# Nanobody replacements at the surface of an mRNA interferase

Target, an mRNA interferase from the Bacteroidota/Chlorobiota group: MKSKTIEIKQGDICLVDFNPTLSDEIKKIRPAIIINGDFAIGLDLKIVAPITTWKNDFEKIWWLYKLVPNKQNGLNVKSAVNCYQIRCISIERIVRKLGNESKELEEIIATAQNCIEIV

Starting nanobody (VHH): QVQLQESGGGLVQAGGSLRLSCAGSGRSISTLDMAWFRQAPGKEREFVSSINSTGTDTVYRDSVKGRFTIARDNAANAVYLQMNSLKPEDTAVYYCAAYDLNTYDLYWGQGTQVTVSS

Backbone model:
């Protein structure tokens, strides 16, 4: 029986179990946006950027992308996509899909790309 | 703040069935996403199943799909996990969890032991 992996696409916002973690890593169940391309590579892995609640101090932090909740993305509160803490996760860590972010996806991916840019 | 209490665990032979219950108190669970996790000795806790607040979206890990059914009864302030065709590899402590999408707060129950003998 095929897993929920087949139904999870780039831009999907999912609730993800990040435990266990170490040190300053995200330690909880948190929303995250799927940023890897929808390639048919035969791996049950996704690359995600975790999402946390927005704080006013984040305005000056370039790698925290502000995301406003709406019906399509399935978020309920103003949030920050942490483009610096991208991770590869097993699909078994995905609790459920909350929605999809299509409008801001290009900017989110560009922000994540900037975190690994050759400078 | 919600307190969660699991019940219904026990010892059962392979192929048997158990029904777990998770009772919420202190607050209604009607606005919360609910989930079951499990942890076998020496292993990491793993996701089993989830159900959104309205009961319209259910998710199962692949190894339990078709055998386990999650349900919620918001009027009873409870969530259930029906476990059929149990296997020895289902042996674990099962935990109920609640997640508030408005605060990102997470709540855990104390766990209930399920042991499946061959």

The site combined a largely hydrophobic patch with a charged edge. In the starting model, the binder's CDR3 lay across target Leu15, Ile29 and Pro31 and reached Thr53, Asn76 and Leu98. CDR1 and CDR2 gathered around target Arg96, while framework residues met Asp17, Glu92 and Val95. Residues are numbered sequentially along each chain, without an antibody numbering scheme.

All structures and effects here came from structure prediction, and no binding was measured. Each mutant was made from the current lead, initially the starting nanobody, and compared with it.

## CDR3 and the patch around target Pro31

Y104G was predicted to be strongly deleterious. Binder Tyr104 had rested against target Pro31, Thr52, Thr53 and Val77 and hydrogen bonded to Ser79. With glycine, the nanobody could not be placed reliably, probably because the ring's broad contact was gone and the loop was more flexible.

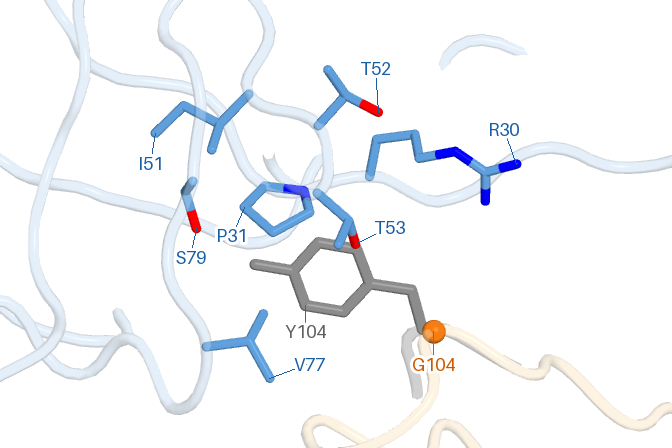
Y104G near target Pro31, Thr53, Val77 and Ser79, with the old side chain in gray, the new residue in orange and target residues in blue. The close-ups each come from a single predicted structure, whose polar contacts are dashed; some don't hold up in repeat predictions, and the text doesn't count them.

The mutant combining Y99F, T103N and Y104F was a better predicted binder and became the current lead. Phe99 gave up tyrosine's hydrogen bond to the target Ile29 backbone but added Pro31 to its contacts with Leu15 and Ile29. Phe104 likewise lost the bond to target Ser79 and picked up Ile51. Binder Asn103 only grazed target Thr53, as threonine had, and framework Glu44 left target Pro20. Nonpolar rings may have suited this patch, though no replacement could be credited individually.

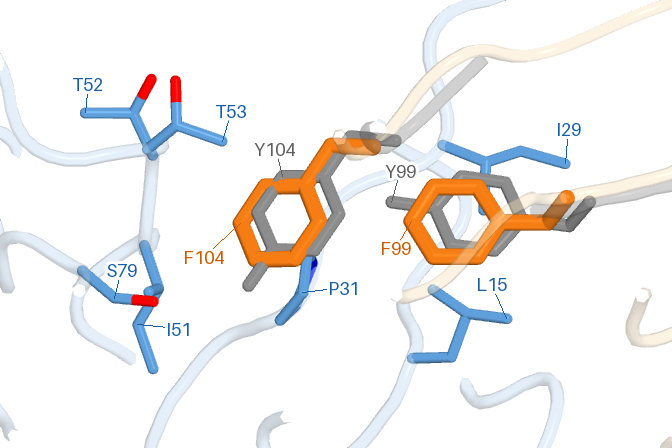
Y104F and Y99F among target Leu15, Ile29, Pro31, Ile51 and Ser79.

## Target Arg96 and the CDR3 contact face

D57G gave a predicted loss. In CDR2, Asp57 had formed a salt bridge with target Arg96, whereas glycine made no lasting contact. The arginine's positive charge appeared to favor an acidic partner here.

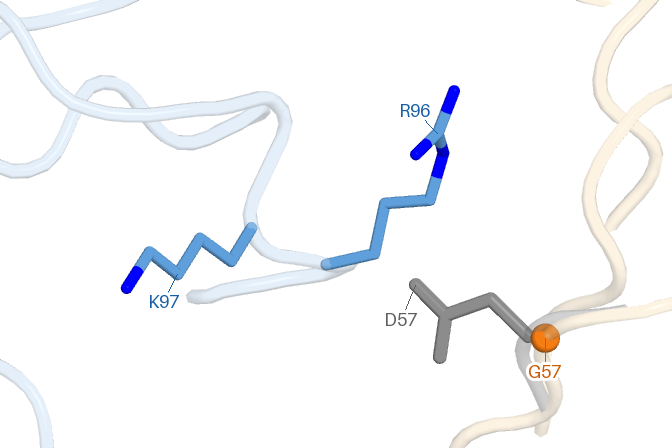
D57G beside target Arg96 and Lys97.

Together, F99L, F104W and L106I made a much poorer predicted binder, with no dependable binding geometry. The two phenylalanines had flanked target Pro31, and binder Leu106 had lain against target Lys28 and Ile29. All three new side chains were hydrophobic, which suggested that shape mattered as well as hydrophobicity.

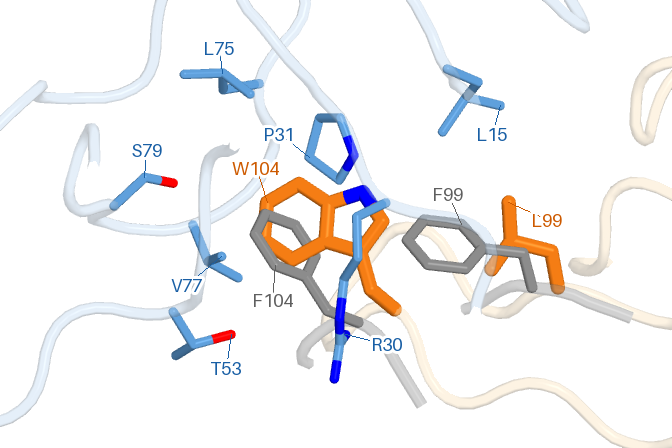
F104W and F99L near target Leu15, Pro31, Thr53 and Val77.

A large predicted loss followed L101S, N102L and F104T. In the current lead, Leu101 touched target Asn76 and Leu98, and binder Asn102 hydrogen bonded to that same asparagine. The mutant put small polar groups in place of two hydrophobic side chains and removed the amide between them. No convincing complex emerged, and the individual effects could not be separated.

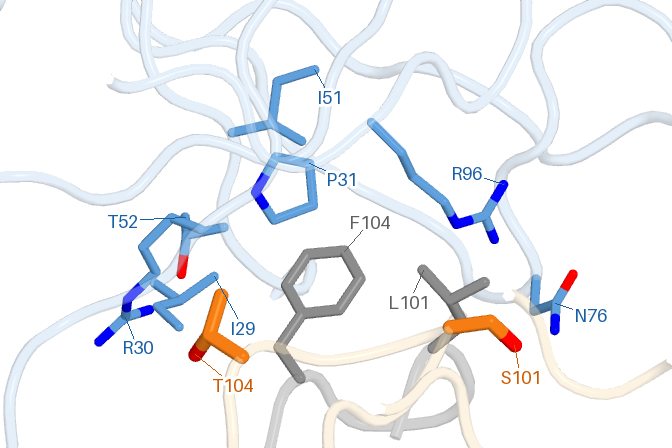
F104T and L101S, with the mutant laid onto the earlier design's pose, near target Pro31, Ile51, Asn76 and Arg96.

S50G, F104I and L106A were jointly predicted to be highly deleterious. Binder Ser50 had hydrogen bonded to the target Val95 backbone, which a glycine has no side chain to do. The other replacements reduced the bulk facing target Pro31 and Ile29. Trimming three contact points at once may explain why the model settled on no clear orientation.

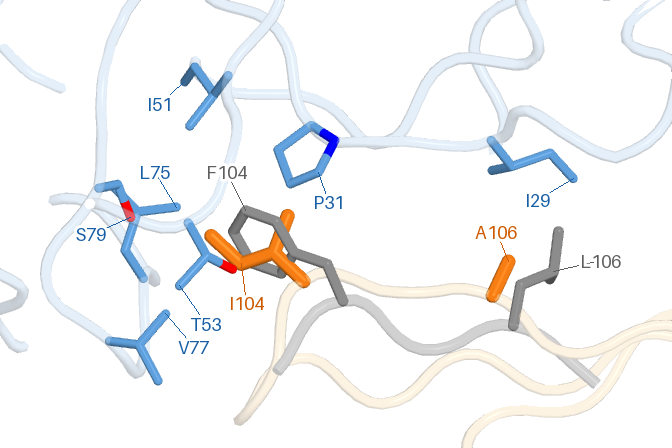
F104I and L106A near target Ile29, Pro31, Ile51 and Val77.

The mutant carrying L101N, N102F and F104Y was a far poorer predicted binder. Tyr104 kept all the phenylalanine's contacts and regained the hydrogen bond to target Ser79, so suspicion fell on the other two positions. Binder Asn101 merely brushed target Asn76, Val77, Arg96 and Leu98, and Phe102 leaned on target Asn76 without hydrogen bonding to it.

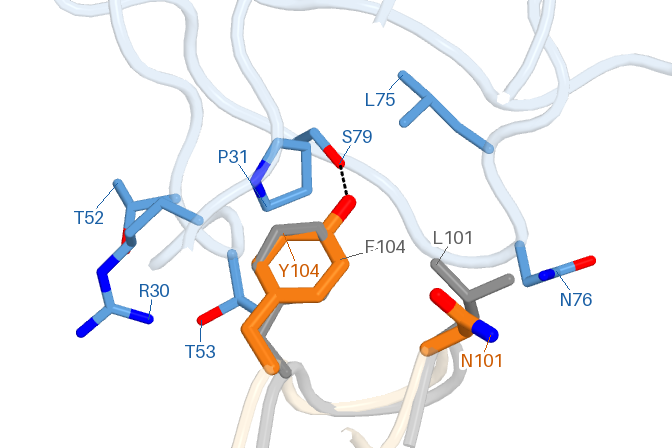
F104Y and L101N near target Pro31, Thr53, Asn76 and Ser79.

F99Y with N103H and F104N was predicted to be deleterious. Tyr99 lost touch with target Pro31, and His103 only skimmed target Thr53 and Val77. Binder Asn104 exchanged the ring's broad packing for a hydrogen bond to target Thr53. Elsewhere, framework Arg45 and Trp108 bonded to the target Ile26 backbone, and binder Leu106 reached target Lys27. These additions may have partly offset the missing ring.

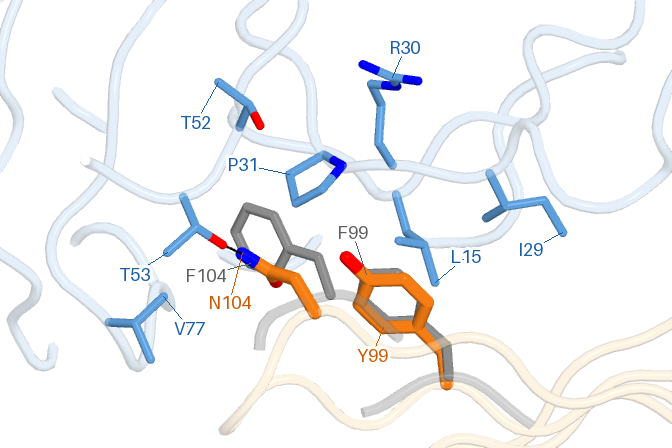
F104N and F99Y near target Leu15, Ile29, Pro31 and Thr53.

## The target's Val95–Arg96 strand and Asn76 edge

N52L alone caused a large predicted loss. Binder Asn52 had sat against target Arg96, and with leucine the model found no reliable placement. The two side chains are similar in size, so the polar, flat amide probably suited the charged surroundings better.

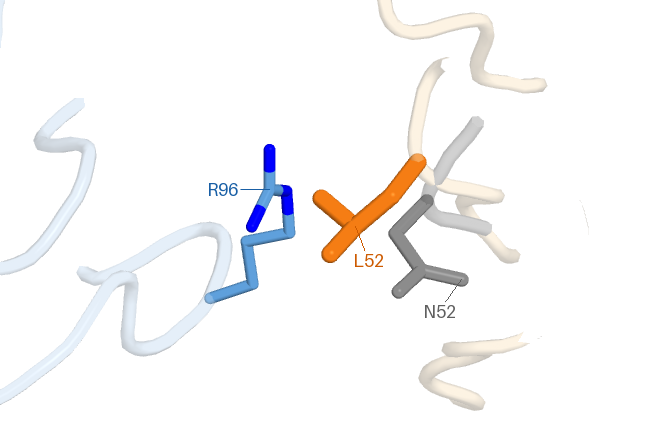
N52L next to target Arg96.

S50T, V59I and L106I, though chemically conservative, were predicted to be strongly deleterious. Binder Thr50 pressed against target Val95 and Arg96 but lacked serine's backbone hydrogen bond. Binder Ile59 still met target Arg96, while Ile106 kept target Ile29 and lost Lys28. Binder Phe37, Asn52 and Phe99 also lost contact with target Asp17, Arg96 and Ile29, respectively, suggesting that the nanobody sat less snugly.

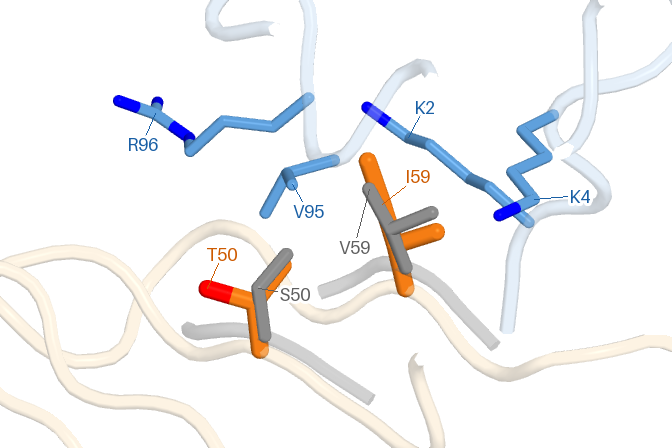
V59I and S50T near target Lys2, Lys4, Val95 and Arg96.

N102E yielded a poorer predicted binder. Like the asparagine before it, Glu102 hydrogen bonded to target Asn76, and it also packed against that residue. The contacts did not explain the loss, although partly shielding a charge from water could have carried a cost.

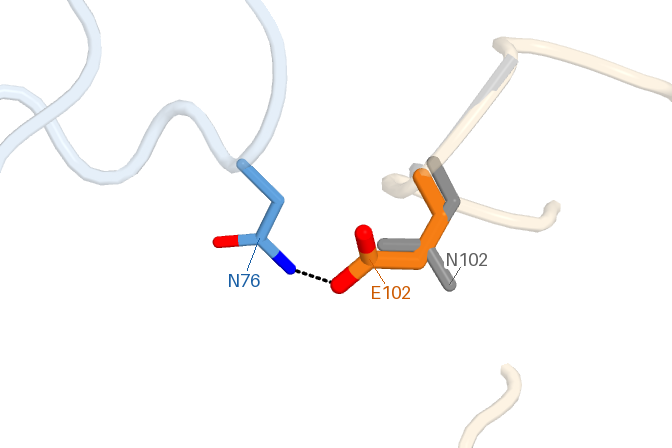
N102E beside target Asn76.

For F99E, the prediction was a large loss. Phe99 had covered target Leu15, Ile29 and Pro31, and the mutant had no well-defined binding mode. A carboxylate would find no charged partner among those side chains, making it a likely mismatch.

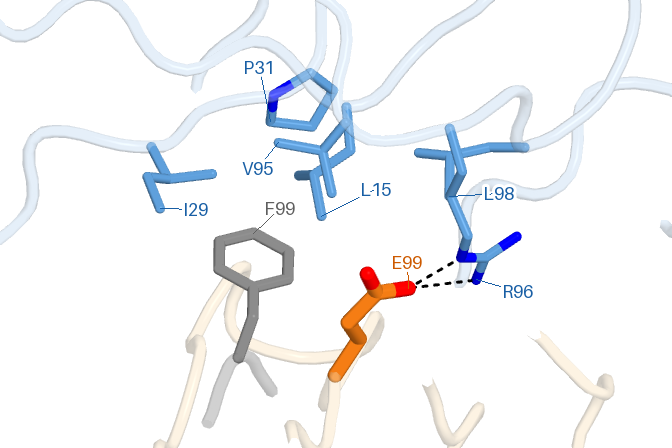
F99E near target Leu15, Ile29, Pro31 and Val95.

L101M was predicted to be highly deleterious. Binder Leu101 had spanned target Asn76 and Leu98, but methionine retained only Leu98. Leucine's compact, branched end may have filled this space better than a flexible chain, though the contact change was small for so large an effect.

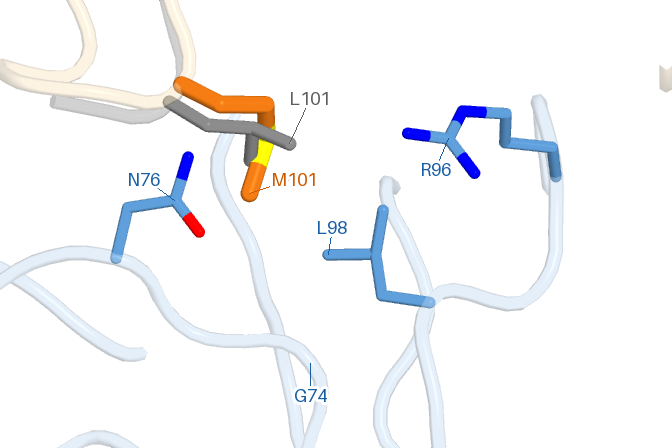
L101M near target Gly74, Asn76, Arg96 and Leu98.

Combining V59I, L101I and N103V produced a much poorer predicted binder. Ile101, like methionine, touched target Leu98 but not Asn76, while binder Ile59 and Val103 kept their predecessors' contacts. Binder Asp57 lost its salt bridge to target Arg96, and binder Phe37 and Phe99 slipped from target Asp17 and Ile29. New packing by binder Asp33, Asn102 and Phe104, on target Arg96, Asn76 and Leu75 respectively, apparently did not compensate.

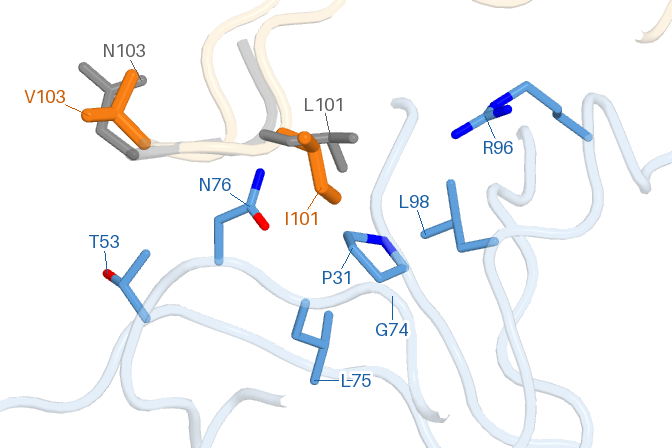
L101I and N103V near target Thr53, Asn76, Arg96 and Leu98.

## Target Ile29 and the CDR2 rim

L106T was predicted to be beneficial, and this mutant became the current lead. Binder Leu106 had packed against target Lys28 and Ile29. Threonine gave up Lys28 but stayed against Ile29 and hydrogen bonded to its backbone. Offering both a methyl group and a hydroxyl probably let it satisfy the nonpolar and polar parts of that residue together.

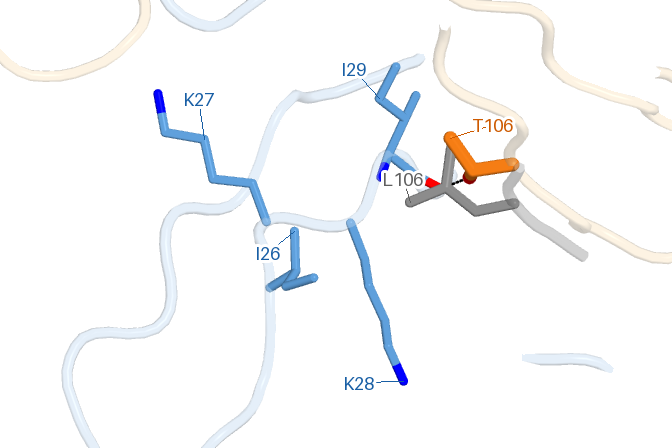
L106T alongside target Ile26, Lys27, Lys28 and Ile29.

T56I was predicted to be neutral and was not carried forward. Neither threonine nor isoleucine at this CDR2 position made persistent contact with the target, so the added hydrophobic surface presumably had nothing to meet.

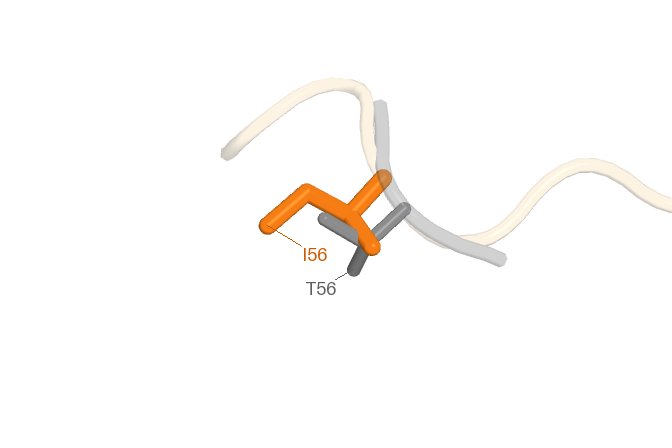
T56I, with no target residue close enough to be drawn.

A predicted loss came from S50T, T58S and A97H together. Binder Thr50 again traded the hydrogen bond to the target Val95 backbone for packing on Val95 and Arg96. Binder Ser58 lacked the bond that Thr58 had made to the target Lys2 backbone. Binder His97 reached target Ile29, which alanine had not, but framework Phe37, Glu44 and Arg45 lost target Asp17, Arg93 and Lys27, respectively. The lost interactions seemingly outweighed the new packing.

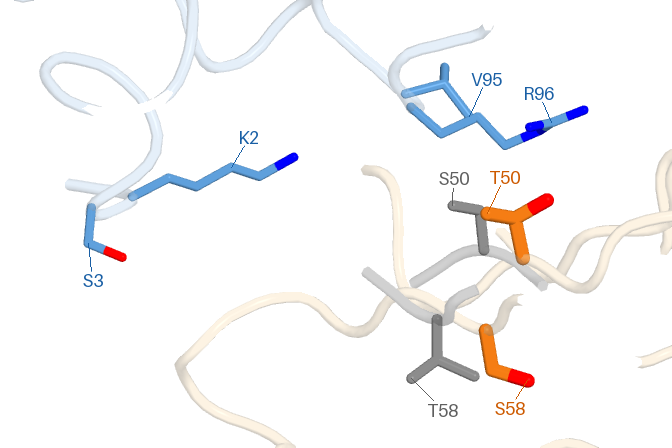
S50T and T58S near target Lys2, Ser3, Val95 and Arg96.

S50Q, N52W and T58Y made a far poorer predicted binder, which could not be positioned with confidence. The original small, polar CDR2 residues had fitted against target Val95, Arg96 and Lys2, respectively. Enlarging all three probably crowded this face.

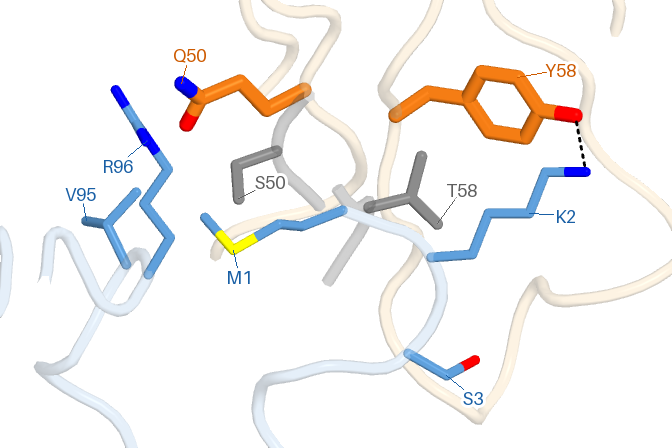
S50Q and T58Y near target Met1, Lys2, Val95 and Arg96.

F99H was predicted to be deleterious. Histidine touched target Leu15 and Ile29, just as phenylalanine did in the current lead, but binder Thr106 lost its hydrogen bond to the target Ile29 backbone. The smaller, more polar ring may have matched the patch less well and disturbed its neighbor.

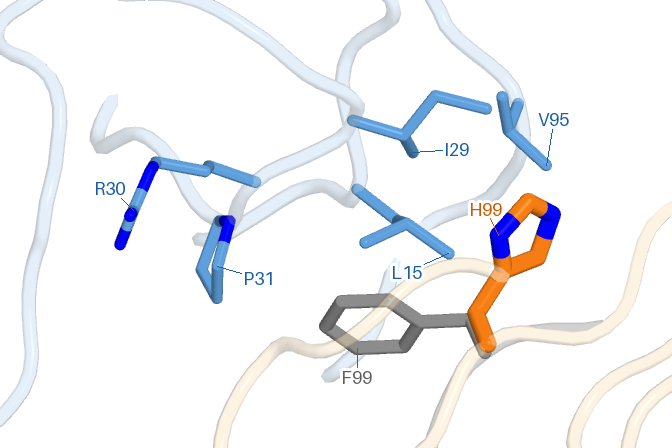
F99H near target Leu15, Ile29, Arg30 and Pro31.

## The whole interface

The best design overall carried Y99F, T103N, Y104F and L106T. It was a much better predicted binder than the starting nanobody, although its interface was modelled with only moderate confidence.

Final nanobody: QVQLQESGGGLVQAGGSLRLSCAGSGRSISTLDMAWFRQAPGKEREFVSSINSTGTDTVYRDSVKGRFTIARDNAANAVYLQMNSLKPEDTAVYYCAAFDLNNFDTYWGQGTQVTVSS

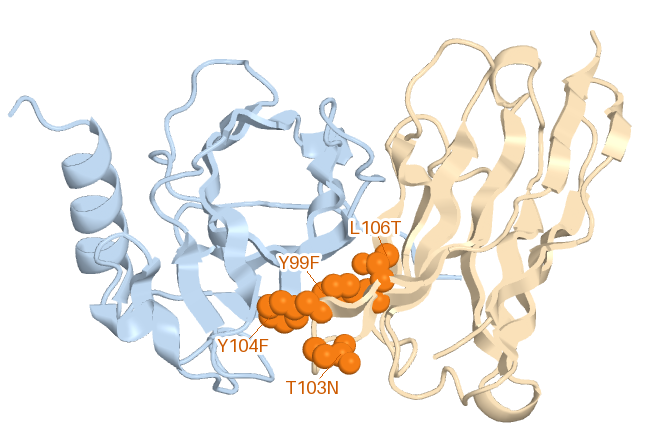
The whole final complex, with the target in pale blue, the binder in pale orange and side chains that differ from the start as orange spheres.

## What the target wants from a binder

The predictions favored hydrophobic rings in CDR3: Phe99 against target Leu15 and Ile29, and Phe104 over target Pro31, Ile51, Thr52, Thr53 and Val77. The preference for phenylalanine over tyrosine was never isolated. Binder Leu101 was favored between target Asn76 and Leu98, with the neutral amide of Asn102 bonding to Asn76. At binder position 106, threonine supplied both packing and a backbone hydrogen bond at target Ile29.

Around target Arg96, the predictions favored compact polar and acidic residues, notably binder Asn52 and Asp57. Binder Asp33 also formed a salt bridge there but was never varied. Binder Ser50 and Thr58 bonded to the target backbone, and mutants that changed them were poorer predicted binders, though always with other replacements present.

The clearest things to avoid were glycine at binder position 104 or 57, glutamate or histidine at 99, methionine at 101, glutamate at 102 and leucine at 52. Each gave a predicted loss on its own. Only position 56, clear of the target, took a single replacement with no predicted change.